Mutating a minibinder against rhodanese

Target, rhodanese: MWPTTSTNPSTGDCTVPTLSKAVPVTEVPAADPDSARKHFESLLEFETDCWDVHASLEATARNFIVLDVRSPTQYSAGHVGGAENLPHRLISERTLAKYDPEILFVVYCDGPHCNGADRAALQLARLGRRVKKMIGGIEGWKDDGFSLVKD

Starting minibinder: SREQRLQNFLRRREVYDQFWYAKQRFADNPEALEEVREANRAMIRYAHDSEIFRRLRRLEYQAFEAGNTDPEAAARILREIRRIAEAADQ

A model of the two together, with the target as the first chain:
């Protein structure tokens, strides 16, 4: 199978392979291999999980704040004990003003595939804040058998 | 160690991801879903032990395959996962 039946509009041109139209996979170039290695080796610098968060909340000293970035209705229906509610769309300099600028935020949303925690983490980082995402979210928390607090 | 913590994290993520799909697959069967949930809790507890974790994961895969034609066999396999984890607790 060959792509020589291409609809390239140039009539006098020996068609160079596809550089006049980038394909989506390569439009954003991949990282060099060393950068890719560092990224995949350093996942725990950006993420944590329900197991480690639960263990850390059992400790008497805490050096992080858990943010539930879901809606207030979802938060009231059940959240991680001690978590504060700050919906990801409301993260701003104003809503963060009450928090120590150097505190680590640990953010979560509904489940392992919800985008809200990623959006919250990105926004916090753009505002110069320290953040990790707790993978698994509320669903992972419940799956591990950990209890929720209701308002 | 840092590498062990990373491996534990990756194994727990795998279980969370798979169970998210299982909840959808078994949405109409809460009894089966509860068996899968208990098996997954066992695997989470053993994320630190690669041999036990791999064995439990293989059994869970076998249970899902059997469930298409023999739900009773699938249930037995899921309960075996729990028995293995309980034995390892001792």
């Amino acid at each position: 199978m060959w792509p020589t039946t291409s609809t390239n509009p140039s009539t006098g041109d020996c068609t160079v392979p596809t550089l006049s139209k980038a394909v989506p996979v390569t439009e954003v170039p991949a990282a060099d291999p060393d950068s890719a290695r560092k990224h995949f080796e350093s996942l725990l610098e950006f993420e944590t999980d329900c197991w480690d968060v639960h263990a850390s909340l059992e400790a008497t000293a805490r050096n992080f704040i858990v943010l539930d970035v879901r809606s207030p209705t979802q938060y009231s229906a059940g959240h991680v004990g001690g978590a504060e509610n700050l919906p990801h769309r409301l993260i701003s300099e104003r809503t963060l003003a009450k928090y120590d600028p150097e505190i680590l935020f640990v953010v979560y949303c509904d489940g392992p595939h919800c985008n809200g925690a990623d959006r919250a983490a990105l926004q916090l980082a753009r505002l110069g804040r320290r953040v990790k995402k707790m993978i698994g979210g509320i669903e992972g928390w419940k799956d591990d058998g950990f209890s929720l607090v209701k308002d | 160690s840092r590498e062990q913590r990373l491996q534990n994290f990756l194994r727990r993520r795998e279980v969370y991801d798979q169970f998210w799909y299982a909840k959808q697959r078994f949405a109409d069967n809460p009894e089966a879903l509860e068996e899968v949930r208990e098996a997954n809790r066992a695997m989470i507890r053993y994320a630190h032990d690669s041999e036990i974790f791999r064995r439990l994961r293989r059994l869970e895969y076998q249970a899902f395959e059997a469930g298409n034609t023999d739900p009773e066999a699938a249930a037995r396999i899921l309960r075996e996962i729990r028995r293995i984890a309980e034995a390892a607790d001792q």

Every structure and binding outcome described here was computed rather than measured.

1. In the R37Q variant, predicted recognition of the target was improved over the starting design. The arginine, on binder helix 2, had formed a salt bridge with target D143, which glutamine only grazed. Binder Y16 gained contact with target D49 and a hydrogen bond to the backbone of W51, so a small resettling may have outweighed the lost bridge. This became the running best.

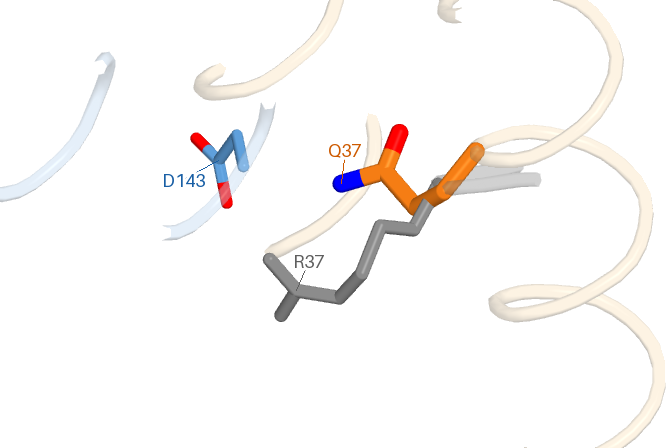
R37Q beside target D143, with the old side chain gray, the new one orange and the target blue. Each close-up shows one of several predicted models, with close polar atoms joined by dashes; the text counts only contacts that most of the models share.

2. The effect of N40S+I44T on predicted binding was favorable, and both helix 2 mutations were carried forward. S40 only brushed target D143. Threonine kept isoleucine's contact with target W51 and added hydrogen bonds to W51 and D144. A small hydroxyl side chain plausibly suits this partly polar site, although neither mutation was tested alone.

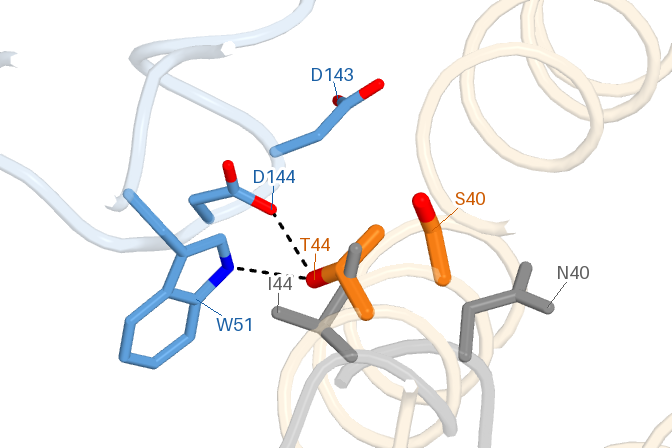
N40S+I44T with target W51, D143 and D144.

3. With F9Y, predicted affinity fell sharply, and the mutation was dropped. On helix 1, the phenylalanine had nestled among target L43, L44, E47, T48 and I135. Tyrosine gained a hydrogen bond to E47 but lost T48. The hydroxyl may be costly to fit into this largely hydrophobic site.

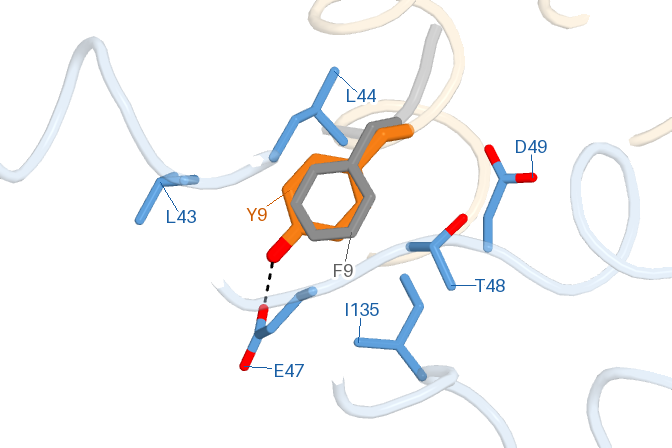
F9Y with target L43, L44, E47, T48, D49 and I135.

4. In the K23Q variant, modelled recognition was far poorer than in the running best, which stood. The helix 1 lysine had formed salt bridges with target E139 and D143. Glutamine offered only a hydrogen bond to E139, and binder T44 also lost its hold on target W51. This acidic pair appears to want a positive partner.

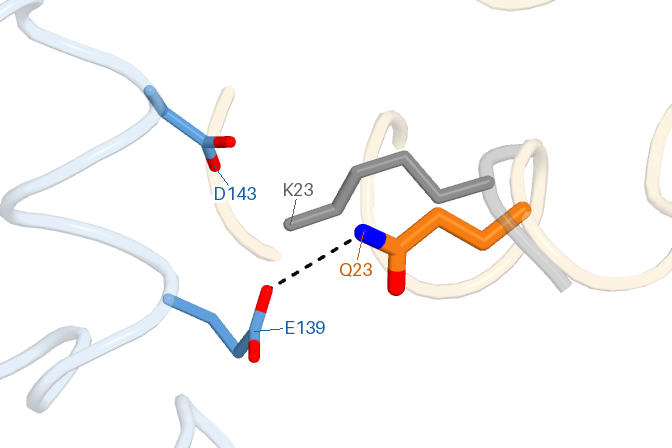
K23Q with target E139 and D143.

5. The effect of L6V+K23E on computed binding was strongly detrimental, and neither was kept. On helix 1, the shorter valine retained target L44 but lost L43. Glutamate put a negative charge beside target E139 and D143. Repulsion there would fit the K23Q result, though valine may have contributed.

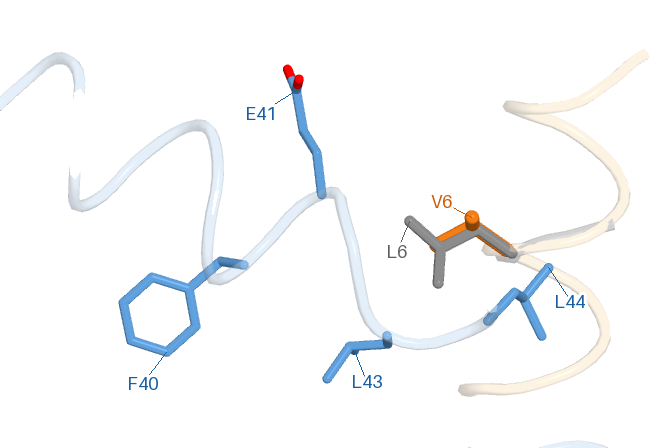
L6V with target F40, E41, L43 and L44.

6. With R2K+Y16E, expected affinity dropped steeply, and the pair was discarded. Near the start of helix 1, lysine failed to keep arginine's salt bridge with target E45. Y16 had lain against target C50, I135, G136, G140 and D144, hydrogen bonding to the last. Glutamate surrendered all of that and set a like charge beside D144, probably the greater cost.

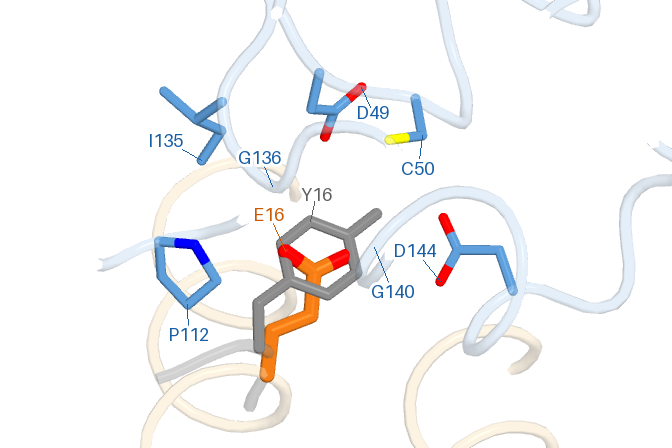
Y16E with target D49, C50, P112, I135, G136, G140 and D144.

7. In the R12M+Y16P variant, predicted recognition was much weaker, and the running best was unchanged. The binder could not be placed reliably, so its new contacts are unknown. Methionine cannot reproduce R12's salt bridge with target D49, and proline would remove the tyrosine's contacts and probably distort helix 1.

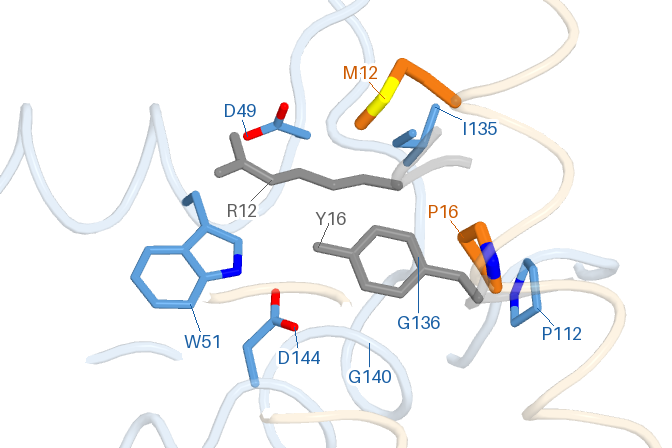
R12M+Y16P laid onto the earlier design's pose, with target D49, W51, P112, I135, G136, G140 and D144.

8. The effect of Y16Q+W20N on modelled binding was roughly neutral, and the pair was not adopted. Glutamine lost the ring's packing but kept a hydrogen bond to target D144 and added one to the G140 backbone. One helical turn along, W20 had rested against target P112 and H113, whereas asparagine only skimmed P112 and D143. Hydrogen bonding at position 16 may have compensated for the lost rings, perhaps helped by a salt bridge regained between binder R12 and target D52.

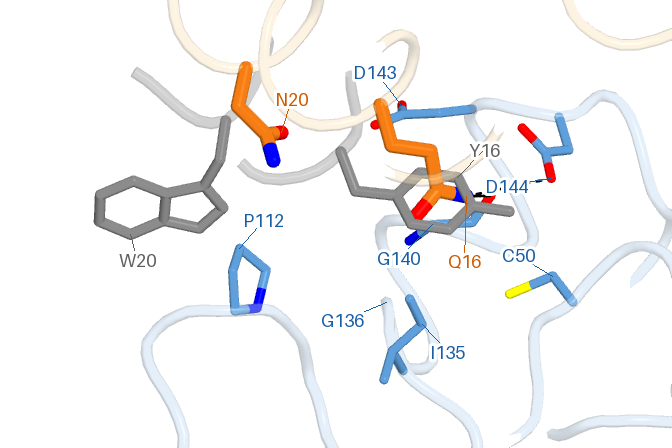
Y16Q+W20N with target C50, P112, I135, G136, G140, D143 and D144.

9. With F9L+D17F, predicted affinity held about steady, so the running best remained. Leucine reached the same target residues as phenylalanine, suggesting that this site needs hydrophobic bulk more than aromaticity. Position 17, on helix 1, traded contact with target H113 for P112, while binder W20 gained a hydrogen bond to H113.

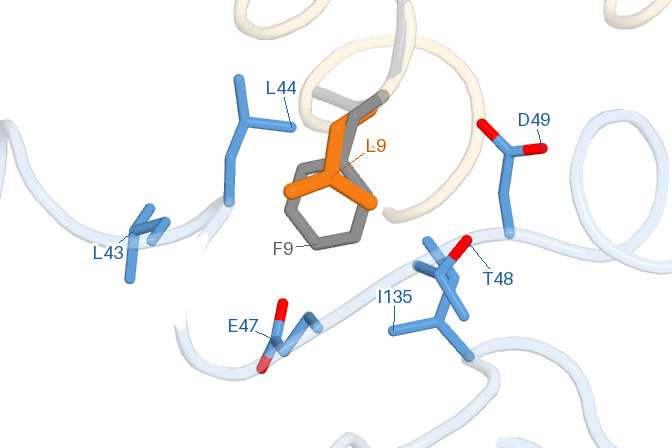
F9L with target L43, L44, E47, T48, D49 and I135.

10. In the F9N+T44Y variant, computed recognition was far poorer, and both mutations were set aside. No trustworthy binding mode emerged. Asparagine is small and polar for the site around target L43, L44 and I135, and tyrosine may be too large to take threonine's place by target W51 and D144. Either could have been responsible.

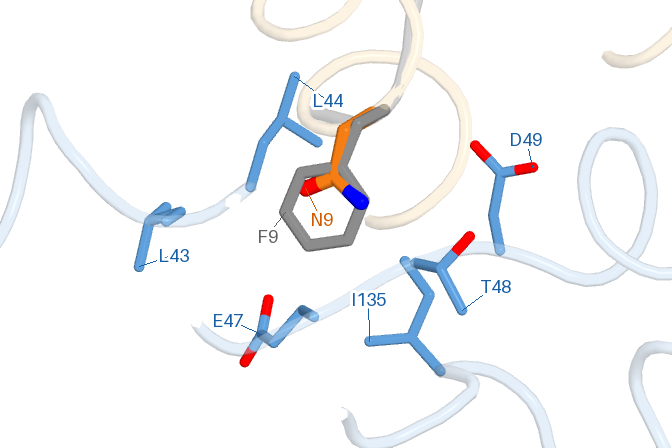
F9N with target L43, L44, E47, T48, D49 and I135.

11. The effect of F9L+Y16G on predicted binding was severely detrimental, and the variant was dropped. Leucine again preserved phenylalanine's contacts, whereas glycine lost the tyrosine's packing and its hydrogen bond to target D144, merely brushing P112. Since F9L was tolerated alongside D17F, glycine, which also tends to destabilize helices, was the likelier cause.

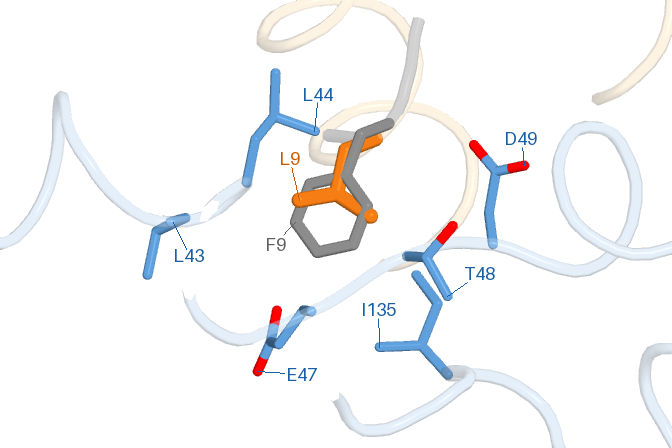
F9L with target L43, L44, E47, T48, D49 and I135.

12. With F9R+K23F, modelled affinity fell a long way, and neither mutation was retained. The model found no dependable placement for the binder. Arginine would bring a charge among target L43, L44 and I135, while phenylalanine would remove the charge that paired with target E139 and D143. Both look like chemical mismatches.

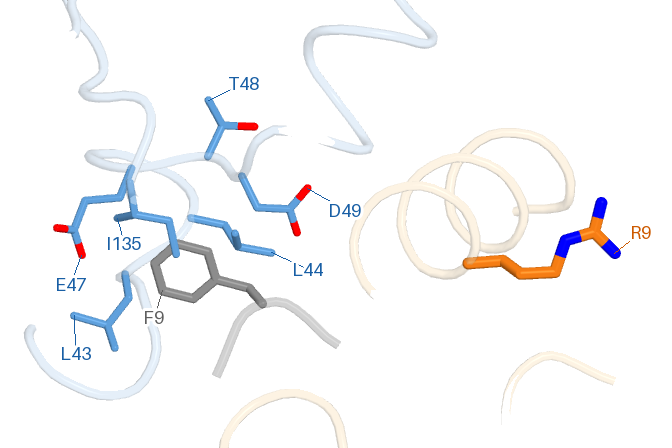
F9R laid onto the earlier design's pose, with target L43, L44, E47, T48, D49 and I135.

13. In the N8T+R45K variant, predicted recognition was improved, making it the new running best. On helix 1, N8 had only glanced off target D49, and threonine made no lasting contact. On helix 2, lysine lay against target W51 as arginine had, while elsewhere binder L6 lost target L44. The contacts do not explain the gain.

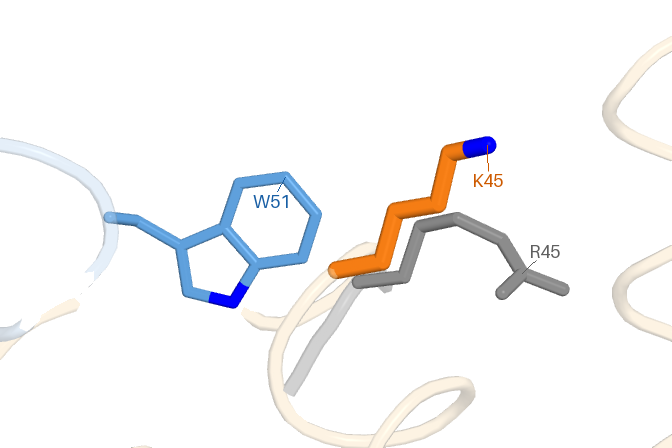
R45K with target W51.

14. The effect of L6M+F9Y on computed binding was detrimental, and the pair was not kept. Methionine touched target L43 and L44, where leucine had touched E41 and L43. Tyrosine again exchanged contact with target T48 for a hydrogen bond to E47. The loss was smaller than with F9Y alone, but the background had changed too, so methionine cannot be credited with softening it.

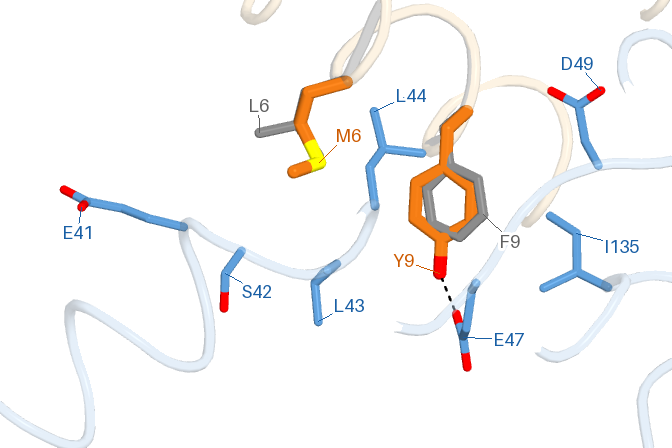
L6M+F9Y with target E41, S42, L43, L44, E47, D49 and I135.

15. With R2L+R13K, expected affinity was essentially unchanged, and the running best stood. Leucine gave up the salt bridge with target E45, while lysine, on helix 1, preserved both R13's bridge with target E47 and its contact with I135. The E45 bridge thus seemed dispensable, which supports Y16E as the main liability in variant 6.

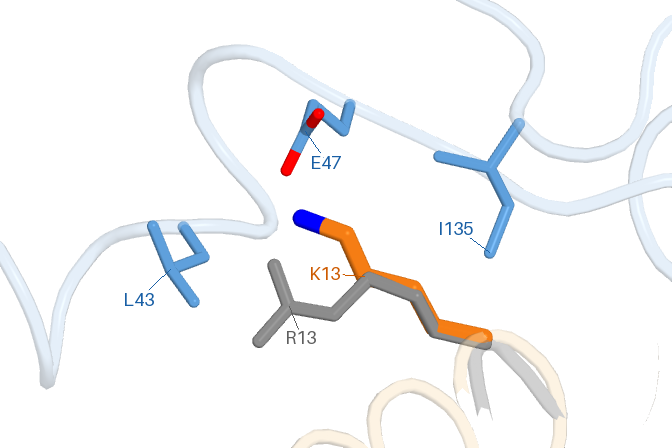
R13K with target L43, E47 and I135.

16. In the F9V variant, predicted recognition was poorer than in the running best, and the mutation was dropped. Valine held target L43 and L44 but lost E47, T48 and I135. Binder L10 and R13 picked up contact with L43, though R13 let go of I135. Valine was apparently too short to fill the site.

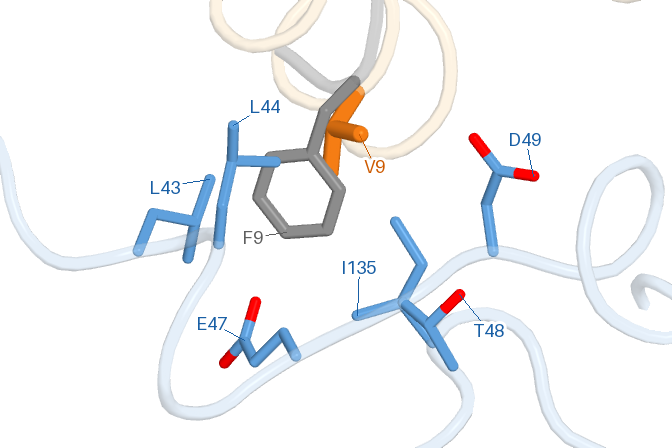
F9V with target L43, L44, E47, T48, D49 and I135.

The best design overall was variant 13, carrying N8T+R37Q+N40S+I44T+R45K. It had a confidently modelled interface and was predicted to bind far better than the starting design.

Final sequence: SREQRLQTFLRRREVYDQFWYAKQRFADNPEALEEVQEASRAMTKYAHDSEIFRRLRRLEYQAFEAGNTDPEAAARILREIRRIAEAADQ

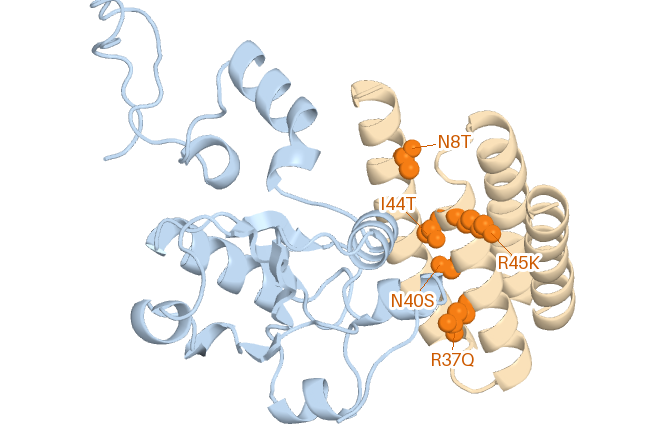
The final complex, with the target pale blue, the binder pale orange and side chains that differ from the start as orange spheres.

Against this target, the predictions favor an interface carried mainly by binder positions 9, 16 and 23 on helix 1. Position 9 wants a sizeable hydrophobe, phenylalanine or probably leucine, spanning target L43, L44 and I135. Position 16 wants an uncharged hydrogen bond donor to target D144, either tyrosine or, as seen alongside W20N, glutamine. Position 23 wants a positive charge, as lysine supplied, by target E139 and D143.

In support, the best model paired binder R12 with target D49, and either arginine or lysine at position 13 with target E47. On helix 2, the favored combination had glutamine at 37, serine at 40, and threonine at 44 linking target W51 and D144. Positions 2, 17 and 20 looked more forgiving.

The predictions argue against tyrosine or valine at position 9 and loss of the positive charge at 23. From paired mutations only, they also discourage asparagine or arginine at 9, glutamate, glycine or proline at 16, and possibly a bulky ring at 44.